Side-chain swaps in an antibody Fv against ribosomal protein uL23

The target was uL23, a protein of the large ribosomal subunit of Dehalococcoides mccartyi.

Target sequence: MNLYEVLRRPLISEKNSVHATQNKYAFEIAKGANKRMVKLAVEQAFNVTVEDVNMLHIPGKQKRMGRNLIQTAGLRKAIITLKEGDKITLFEGV

Starting antibody Fv: VH: QVQLVQSGAEVKKPGSSVKVSCKASGGNFRTASINWVRQAPGQGLEWMGGISVLFDMANYAQKFQGRVTITADKSTSTAYMELSSLRSEDTAVYYCARFVQVEKGSKEKKLVWGQGTTVTVSS VL: QSVLTQPPSASGTPGQRVTISCSGSSSKIGGADVNWYQQLPGTAPKLLIYDNNKRASGVPDRFSGSKSGTSASLAISGLQSEDEADYYCAASDDMEMFVVFGGGIKLTVL

Co-folded model of the target and the binder:
């Protein structure tokens, strides 16, 4: 997996804004990415030092398809903790 | 080292579209962020939108939402801005601007500007 | 939309010190690091100051920047006739798909 394919998008929400006050940042990540890949990708993209990576899976939602219920694909999320003194500035919406 | 070269000046009629190109050289285009800023005669700088090549995401100013499309072509290291439904008030110089490190290894970034593309909308 | 506020104009005489202000209305944008750009007529903007107070390469040391809270300042000491230009403060986030410019300050050297 190419390092540039690891990070899919930042996850910017009220919960993730609270993470920023704790120097933590959330990203949707590619399927198959591991902690080391995520660390390197964030460090290269934002020129920061990553101290910790927590990997999460957010389950898909049930939805109707004809007469059946199906579960949509979930997403993979990483919560990144940066070294003290480093930050990533993210503005919400335009 | 990083340079941005924009397409040439254009004269357009109201209701038409314009597509301005911005070819980047130097640096790594796959991680580039390209923003588009216009300046009408005698006016200030007006941000229109931007694209992150890394995240394959574009963001647009609300004023231009629905009329502007910003894209990037990794194979040619070129960003594009297309503005549709042109009006006379869209007469301006259009700049592309790229975030680059201030110096090697720096955490700080600056905008490097293209030379500008003059678009004149007249009937 | 501009959330960085600059006065529309300023003036000074050669040799004087002029201070140009820029303030942000929200804590996120107002708390962000500020860059300053000089724009001479008919040219693209040129970086003067980055990261609130660091001079870009080739910028004379009579240009200085500072920031306190959500307010940023550009100071020009020993004002010269070639300093007559428009000056913009700017802030962006680290996604780099969004730039906020101040409205610009036209500096006239009398």
């Amino acid at each position: 997996m190419n390092l540039y394919e690891v990070l899919r998008r930042p996850l910017i929400s009220e919960k993730n804004s609270v993470h920023a006050t704790q120097n933590k940042y959330a990203f949707e990540i590619a399927k198959g990415a591991n902690k080391r890949m995520v660390k390197l990708a964030v460090e290269q993209a934002f020129n920061v030092t990553v101290e910790d990576v927590n990997m999460l899976h957010i389950p898909g939602k049930q939805k109707r398809m004809g007469r059946n219920l199906i579960q949509t694909a979930g997403l993979r999320k990483a919560i990144i903790t940066l070294k003290e003194g480093d930050k990533i500035t993210l503005f919400e919406g335009v | 080292q990083v340079q941005l070269v924009q397409s040439g000046a254009e004269v357009k009629k109201p209701g038409s579209s314009v597509k301005v190109s911005c070819k980047a050289s130097g640096g790594n285009f796959r991680t580039a962020s390209i923003n588009w800023v216009r300046q009408a005669p005698g006016q200030g700088l007006e941000w229109m939108g931007g694209i992150s090549v890394l995240f394959d995401m574009a963001n647009y100013a609300q004023k231009f939402q629905g009329r502007v499309t910003i894209t990037a072509d990794k194979s040619t290291s070129t960003a594009y801005m297309e503005l549709s439904s042109l009006r006379s008030e869209d007469t301006a110089v259009y700049y592309c601007a790229r975030f680059v490190q201030v110096e090697k290894g720096s955490k700080e970034k600056k905008l490097v500007w293209g030379q500008g593309t003059t678009v004149t909308v007249s009937s | 939309q501009s959330v960085l506020t600059q006065p529309p104009s300023a003036s000074g005489t050669p040799g004087q010190r002029v201070t140009i202000s820029c303030s942000g209305s929200s804590s996120k944008i107002g708390g962000a690091d500020v860059n300053w750009y000089q724009q001479l007529p008919g040219t693209a903007p040129k970086l003067l100051i980055y990261d609130n107070n660091k001079r870009a390469s080739g910028v004379p040391d009579r240009f200085s920047g500072s920031k306190s809270g959500t307010s940023a300042s550009l100071a020009i000491s020993g004002l010269q006739s070639e300093d007559e230009a428009d000056y913009y403060c700017a802030a962006s986030d680290d996604m780099e798909m969004f730039v906020v410019f101040g409205g610009g300050i036209k500096l006239t050297v009398l």

The site combined helical residues Y4, A45 and F46, strand residues R8, R9, P10 and F27, and loops bearing L7, N47 and the tail from K87 to V94. At the start, VH lay against target Y4, L7, R9 and N47, while VL mainly held the tail. Antibody residues carry a VH or VL label and are numbered sequentially along each chain. All structures and outcomes here were predicted by computation, and none was measured.

The first mutant swapped D to Y at VL position 93, in CDR-L3, and probably improved binding, as modelled. The aspartate had rested against target T89, L90 and F91 and hydrogen-bonded to the F91 backbone, whereas the tyrosine only grazed T89. The pose shifted, drawing CDR-L1 off target F91 and bringing VH F55 and M57 against target R8 and P10. The benefit seemed to lie in this reseating, and the mutant became the current lead.

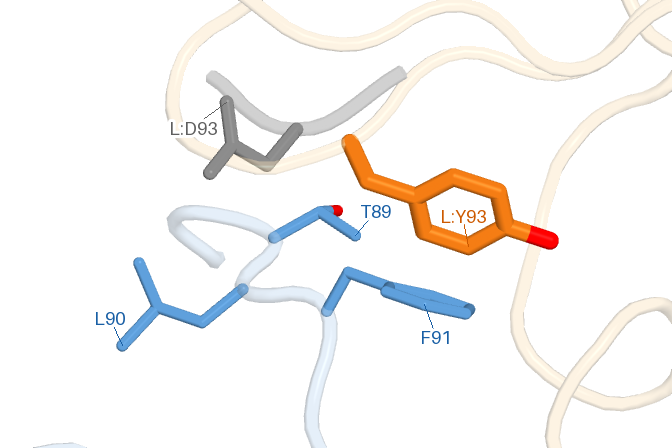
D to Y at VL position 93, with the old side chain gray, the new one orange, and target T89, L90 and F91 blue. Each close-up shows one of several predicted models, with close polar atoms joined by dashes; the text follows the consensus of the predictions, so the two can differ.

Swapping T to E at VH position 31 and L to K at VH position 54 greatly weakened the interface, the model said. Both original residues, in CDR-H1 and CDR-H2 respectively, had touched target Y4, and the mutant could not be placed reliably. Burying charges beside that aromatic ring may have been too costly.

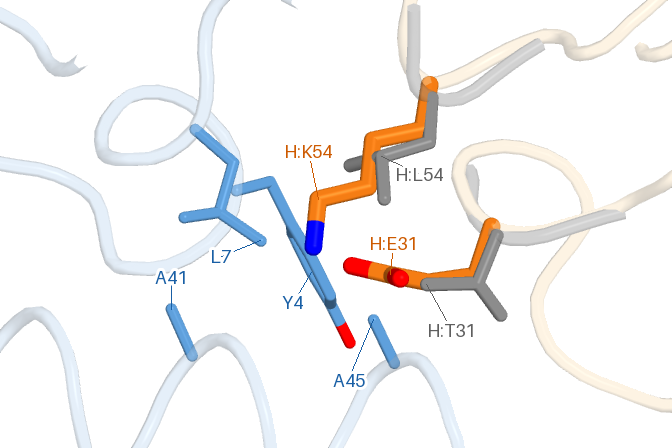
T to E at VH position 31 and L to K at VH position 54, overlaid on the earlier pose near target Y4, L7 and A45.

T to F at VH position 31 with F to L at VH position 55 was likely a large setback. VH T31 had met target Y4, while VH F55, in CDR-H2, had nestled among target L7, R8, R9, P10, F27 and F46. No dependable pose emerged. Leucine may have underfilled that patch, or the new ring may have crowded Y4.

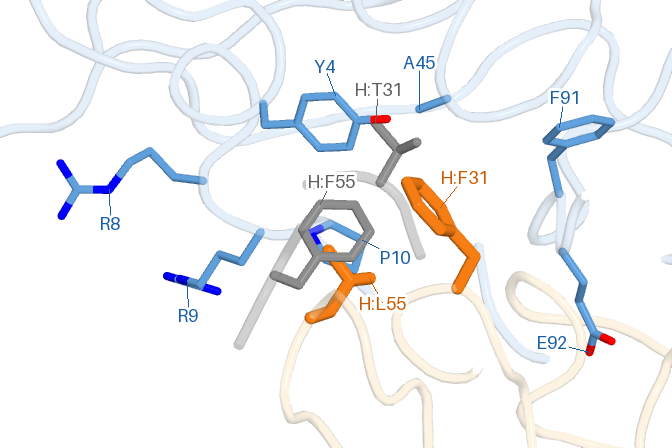
T to F at VH position 31 and F to L at VH position 55, with target Y4, R8, R9, P10 and F91.

A mutant combining F to V at VH position 55, K to R at VH position 107 and G to K at VL position 31 probably impaired binding severely, by prediction. Besides shrinking VH F55, it altered a CDR-H3 lysine salt-bridged to target D86 and a CDR-L1 glycine whose backbone bonded to target K87. Its pose was uncertain, but lost aromatic packing and repulsion from K87 were both plausible costs.

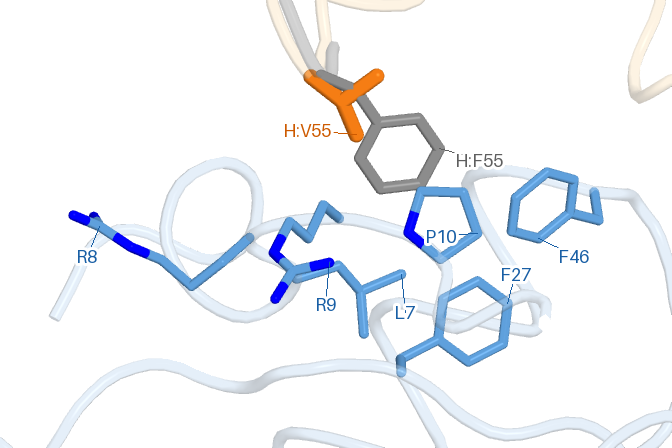
F to V at VH position 55, overlaid on the earlier pose among target L7, R8, R9, P10, F27 and F46.

With F to I at VH position 55 and M to Y at VL position 95, the model reported a much weaker interface. The CDR-L3 methionine had lain against target F46 and I88, its backbone paired with that of T89. The mutant found no convincing placement, suggesting that hydrophobic character without the same shape was insufficient at one or both positions.

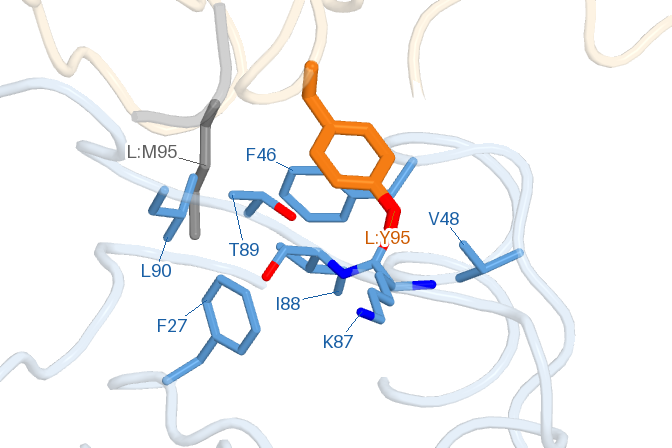
M to Y at VL position 95, with target F46, I88, T89 and L90.

L to K at VH position 54 with Q to H at VH position 101 was likely a setback. The lysine traded packing against target Y4 for a hydrogen bond to its backbone, and the CDR-H3 histidine bonded to target N47, which glutamine had only brushed. As the pose moved, VH S33 reached the tail, but VH R30 left Y4 and VL M95 left target I88. The new polar contacts apparently did not repay the lost packing.

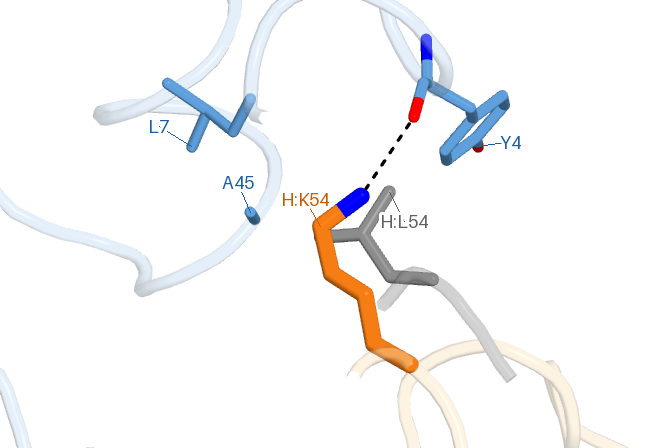
L to K at VH position 54, with target Y4, L7 and A45.

Together, T to M at VH position 31, F to I at VH position 55 and K to F at VL position 28 probably cut predicted binding sharply. VL K28, in CDR-L1, had made no lasting contact, so suspicion fell on the VH swaps, one beside target Y4 and one in the patch around F27. Without a trustworthy pose, the cause remained open.

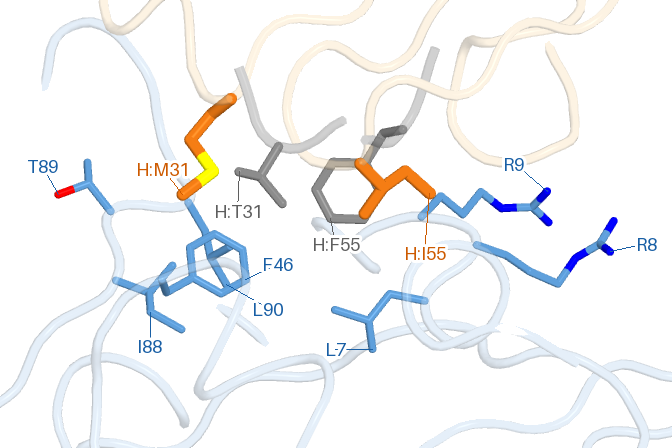
T to M at VH position 31 and F to I at VH position 55, with target L7, R8, R9, F46 and L90.

Swapping E to K at VH position 108, D to P at VL position 94 and F to H at VL position 98 greatly weakened the modelled interface. Only VL D94 had held a steady contact, with target F91, and the mutant had no reliable pose. Proline restricts the backbone and removes its amide hydrogen, so it may have distorted CDR-L3.

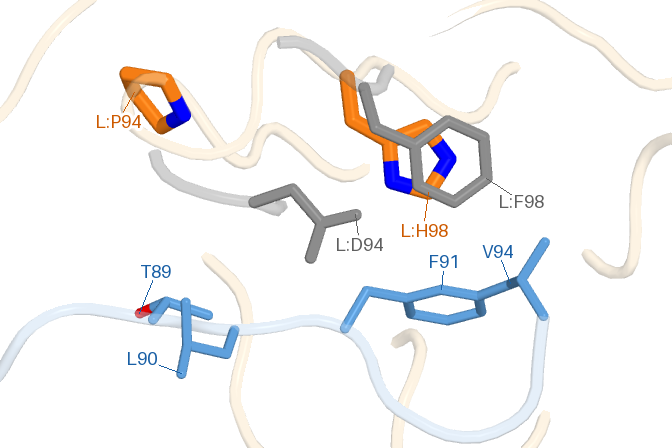
D to P at VL position 94 and F to H at VL position 98, overlaid on the earlier pose near target T89, L90, F91 and V94.

The combination of R to F at VH position 30, K to V at VL position 28 and M to K at VL position 95 was likely an improvement. The CDR-H1 phenylalanine lay against target Y4, as arginine had, and VL position 28 stayed out of contact. VL K95 gave up the methionine's hold on target F46, I88 and T89, but the pose shifted so that VH S33 met target F91 and E92 and bonded to the E92 backbone. No single swap could be credited, and all three passed into the current lead.

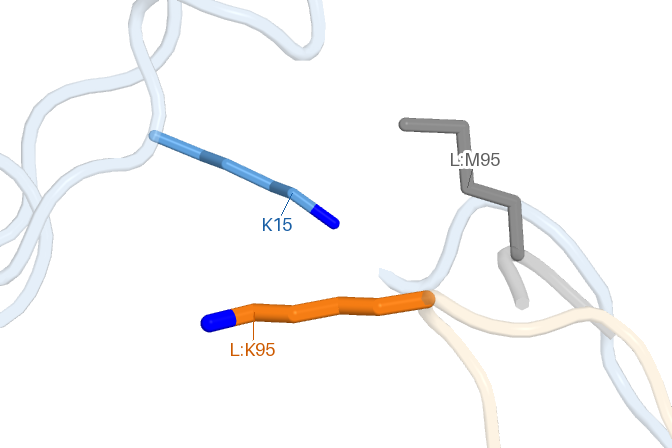
M to K at VL position 95, with the old binder overlaid on the new pose near target K15.

Reverting F to R at VH position 30 probably impaired binding greatly, according to the model. Either side chain touched target Y4, so the local contact did not explain the result. Farther away, VH S33 and N35 lost hydrogen bonds to the backbone of target E92 and V94, which may have outweighed new packing against target L90 and F91.

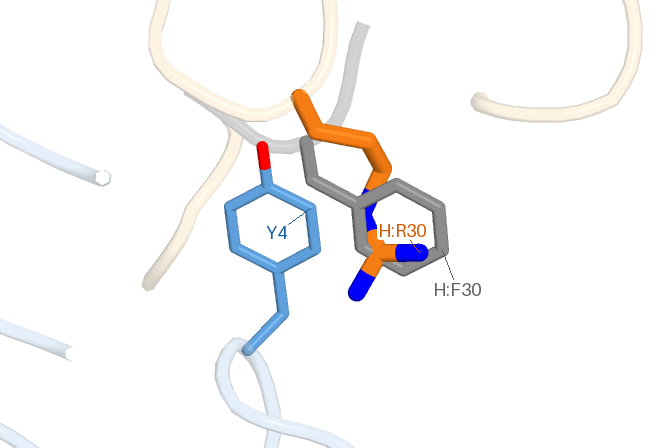
F to R at VH position 30, beside target Y4.

For Y to D at VL position 93, the model indicated a far weaker interface. The tyrosine had no persistent target contact in the current lead, yet the mutant could not be placed with confidence. The result agreed with the earlier swap at this position and hinted at an indirect role, perhaps in shaping CDR-L3.

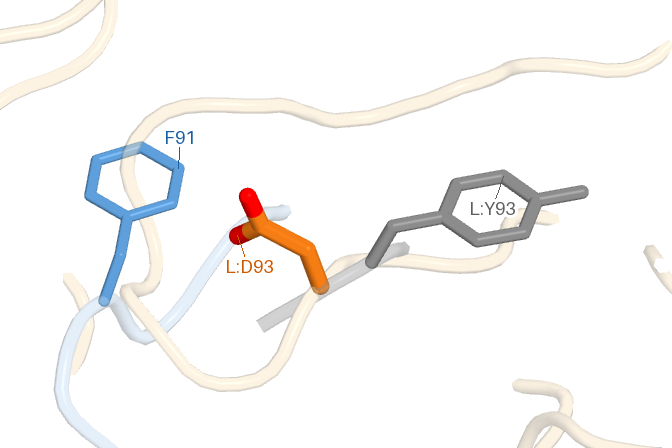
Y to D at VL position 93, overlaid on the earlier pose near target F91.

G to Y at VH position 105, in CDR-H3, was likely a setback. Glycine had skimmed target N47, whereas tyrosine found no steady partner, and VH N28 lost its contact with target Y4. The loop may have needed glycine's small size or backbone freedom.

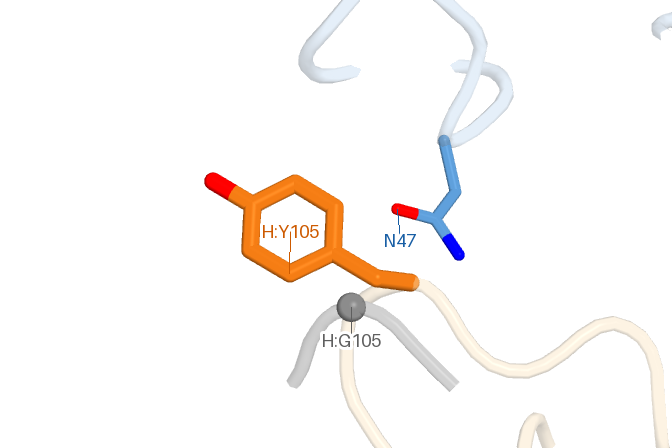
G to Y at VH position 105, beside target N47.

F to R at VH position 30 with S to N at VL position 92 probably reduced predicted binding by a wide margin. The CDR-L3 serine had touched target G93 and bonded to its backbone, and asparagine did neither. In the shifted pose, VH R30 missed target Y4 and VH S33 lost contacts with the tail. Since the VH swap had been very costly alone, the asparagine's share was unclear.

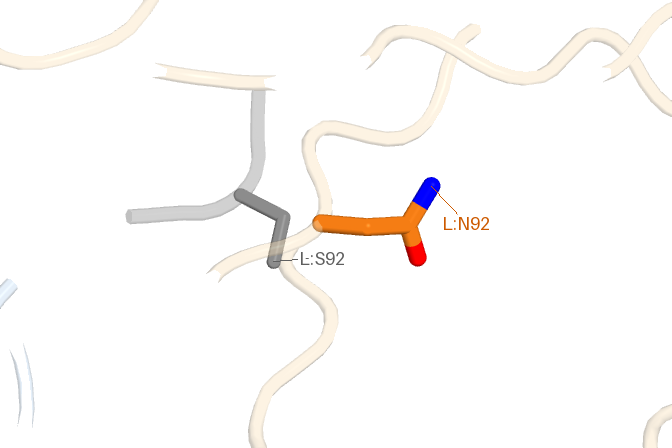
S to N at VL position 92, with the old binder overlaid on the new pose and no target residue near enough to draw.

Swapping F to Y at VH position 55 and D to L at VL position 94 badly weakened the interface in the model. VH F55 had filled its patch around target P10 and F27, while VL D94 had bonded to the backbone of target L90 and F91. No credible pose remained. The added hydroxyl may have been hard to bury, and a leucine side chain cannot form hydrogen bonds.

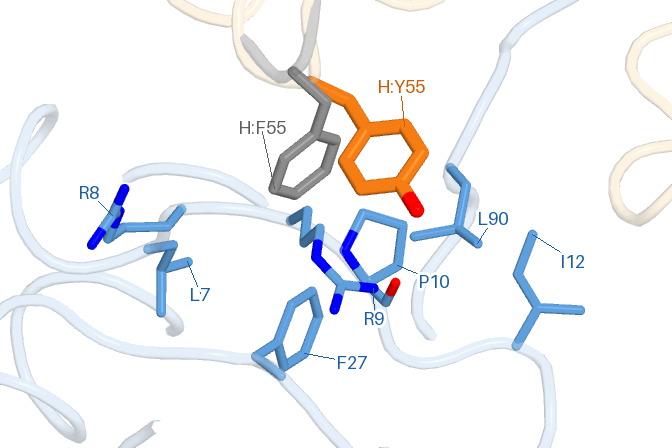
F to Y at VH position 55, overlaid on the earlier pose among target L7, R8, R9, P10 and F27.

D to G at VL position 33 with D to I at VL position 94 was likely a major setback. The first swap removed a CDR-L1 salt bridge to target K87. The second exchanged hydrogen bonds to the backbone of target L90 and F91 for packing against K87. Bonds to target G93 and V94 also disappeared, suggesting a general loosening of the tail.

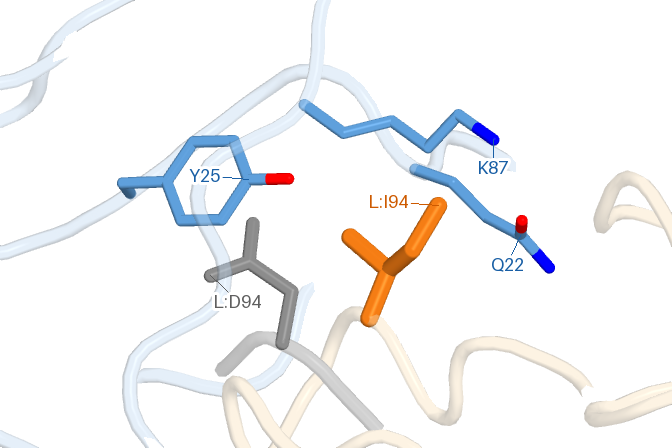
D to I at VL position 94, with the old binder overlaid on the new pose near target Q22, Y25 and K87.

In VL, D to Q at position 33, N to F at position 35 and D to Q at position 94 probably impaired modelled binding heavily. Neither glutamine kept its aspartate's contacts, so polarity alone seemed insufficient. VL N35 had bonded to the backbone of target G93 and V94, which phenylalanine merely brushed, and VL S92 also lost G93.

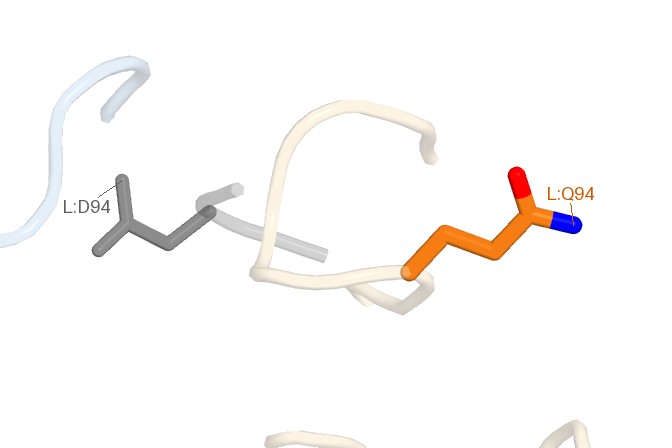
D to Q at VL position 94, with the old binder overlaid on the new pose and no target residue within drawing range.

F to R at VH position 30 with F to S at VL position 98 strengthened the interface, the model said. Arginine kept the contact with target Y4, and neither residue at VL position 98, in CDR-L3, touched the target steadily. VH L54 gained target F46 and VL D94 moved its packing from target L90 to F91, while VH N28 and M57 lost some packing. Because the VH swap alone had fared far worse, the serine appeared responsible in this setting, though the contacts did not show how. This mutant became the current lead.

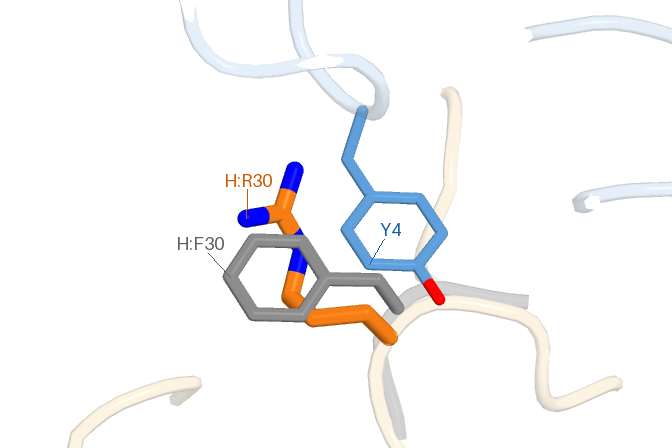
F to R at VH position 30, next to target Y4.

That design was the best overall, predicted to be far better than the start and modelled with a confident interface. Its net swaps were all in VL: K to V at position 28, D to Y at position 93, M to K at position 95 and F to S at position 98.

Final antibody Fv: VH: QVQLVQSGAEVKKPGSSVKVSCKASGGNFRTASINWVRQAPGQGLEWMGGISVLFDMANYAQKFQGRVTITADKSTSTAYMELSSLRSEDTAVYYCARFVQVEKGSKEKKLVWGQGTTVTVSS VL: QSVLTQPPSASGTPGQRVTISCSGSSSVIGGADVNWYQQLPGTAPKLLIYDNNKRASGVPDRFSGSKSGTSASLAISGLQSEDEADYYCAASYDKEMSVVFGGGIKLTVL

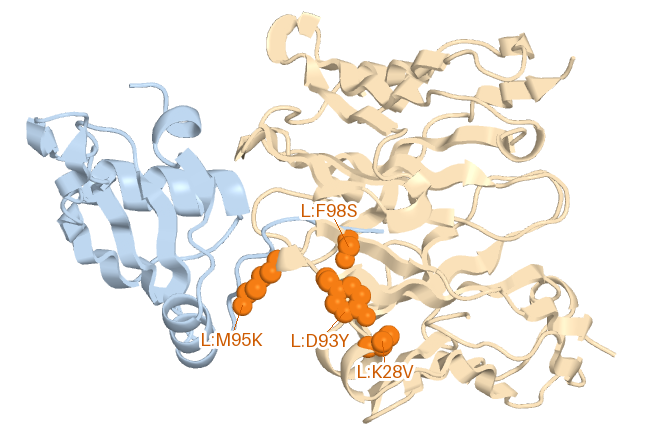
The whole final complex, with the target pale blue, the binder pale orange and side chains that differ from the start as orange spheres.

Against this target, the predictions favored nonpolar packing on the body of the protein and a polar grip on its tail. The packing came from phenylalanine at VH position 55, among target L7 to P10, F27 and F46, and from uncharged VH T31 and L54 beside target Y4. The grip used acidic VL D33 against target K87, VH K109 against target E92, and short hydrogen-bonding side chains along the tail's backbone, notably VL D94, N35 and S92 and VH S33 and N35. Most of these preferences rested on contacts or combined swaps and were therefore tentative.

The predictions also favored tyrosine over aspartate at VL position 93 and, alongside VH R30, serine at VL position 98, although neither held the target directly. While VL F98 remained, phenylalanine was preferred at VH position 30. They argued against replacing VH F55 even with a similar residue, enlarging VH T31 or G105, placing lysine at VH position 54, or giving up the VL aspartates that held the tail.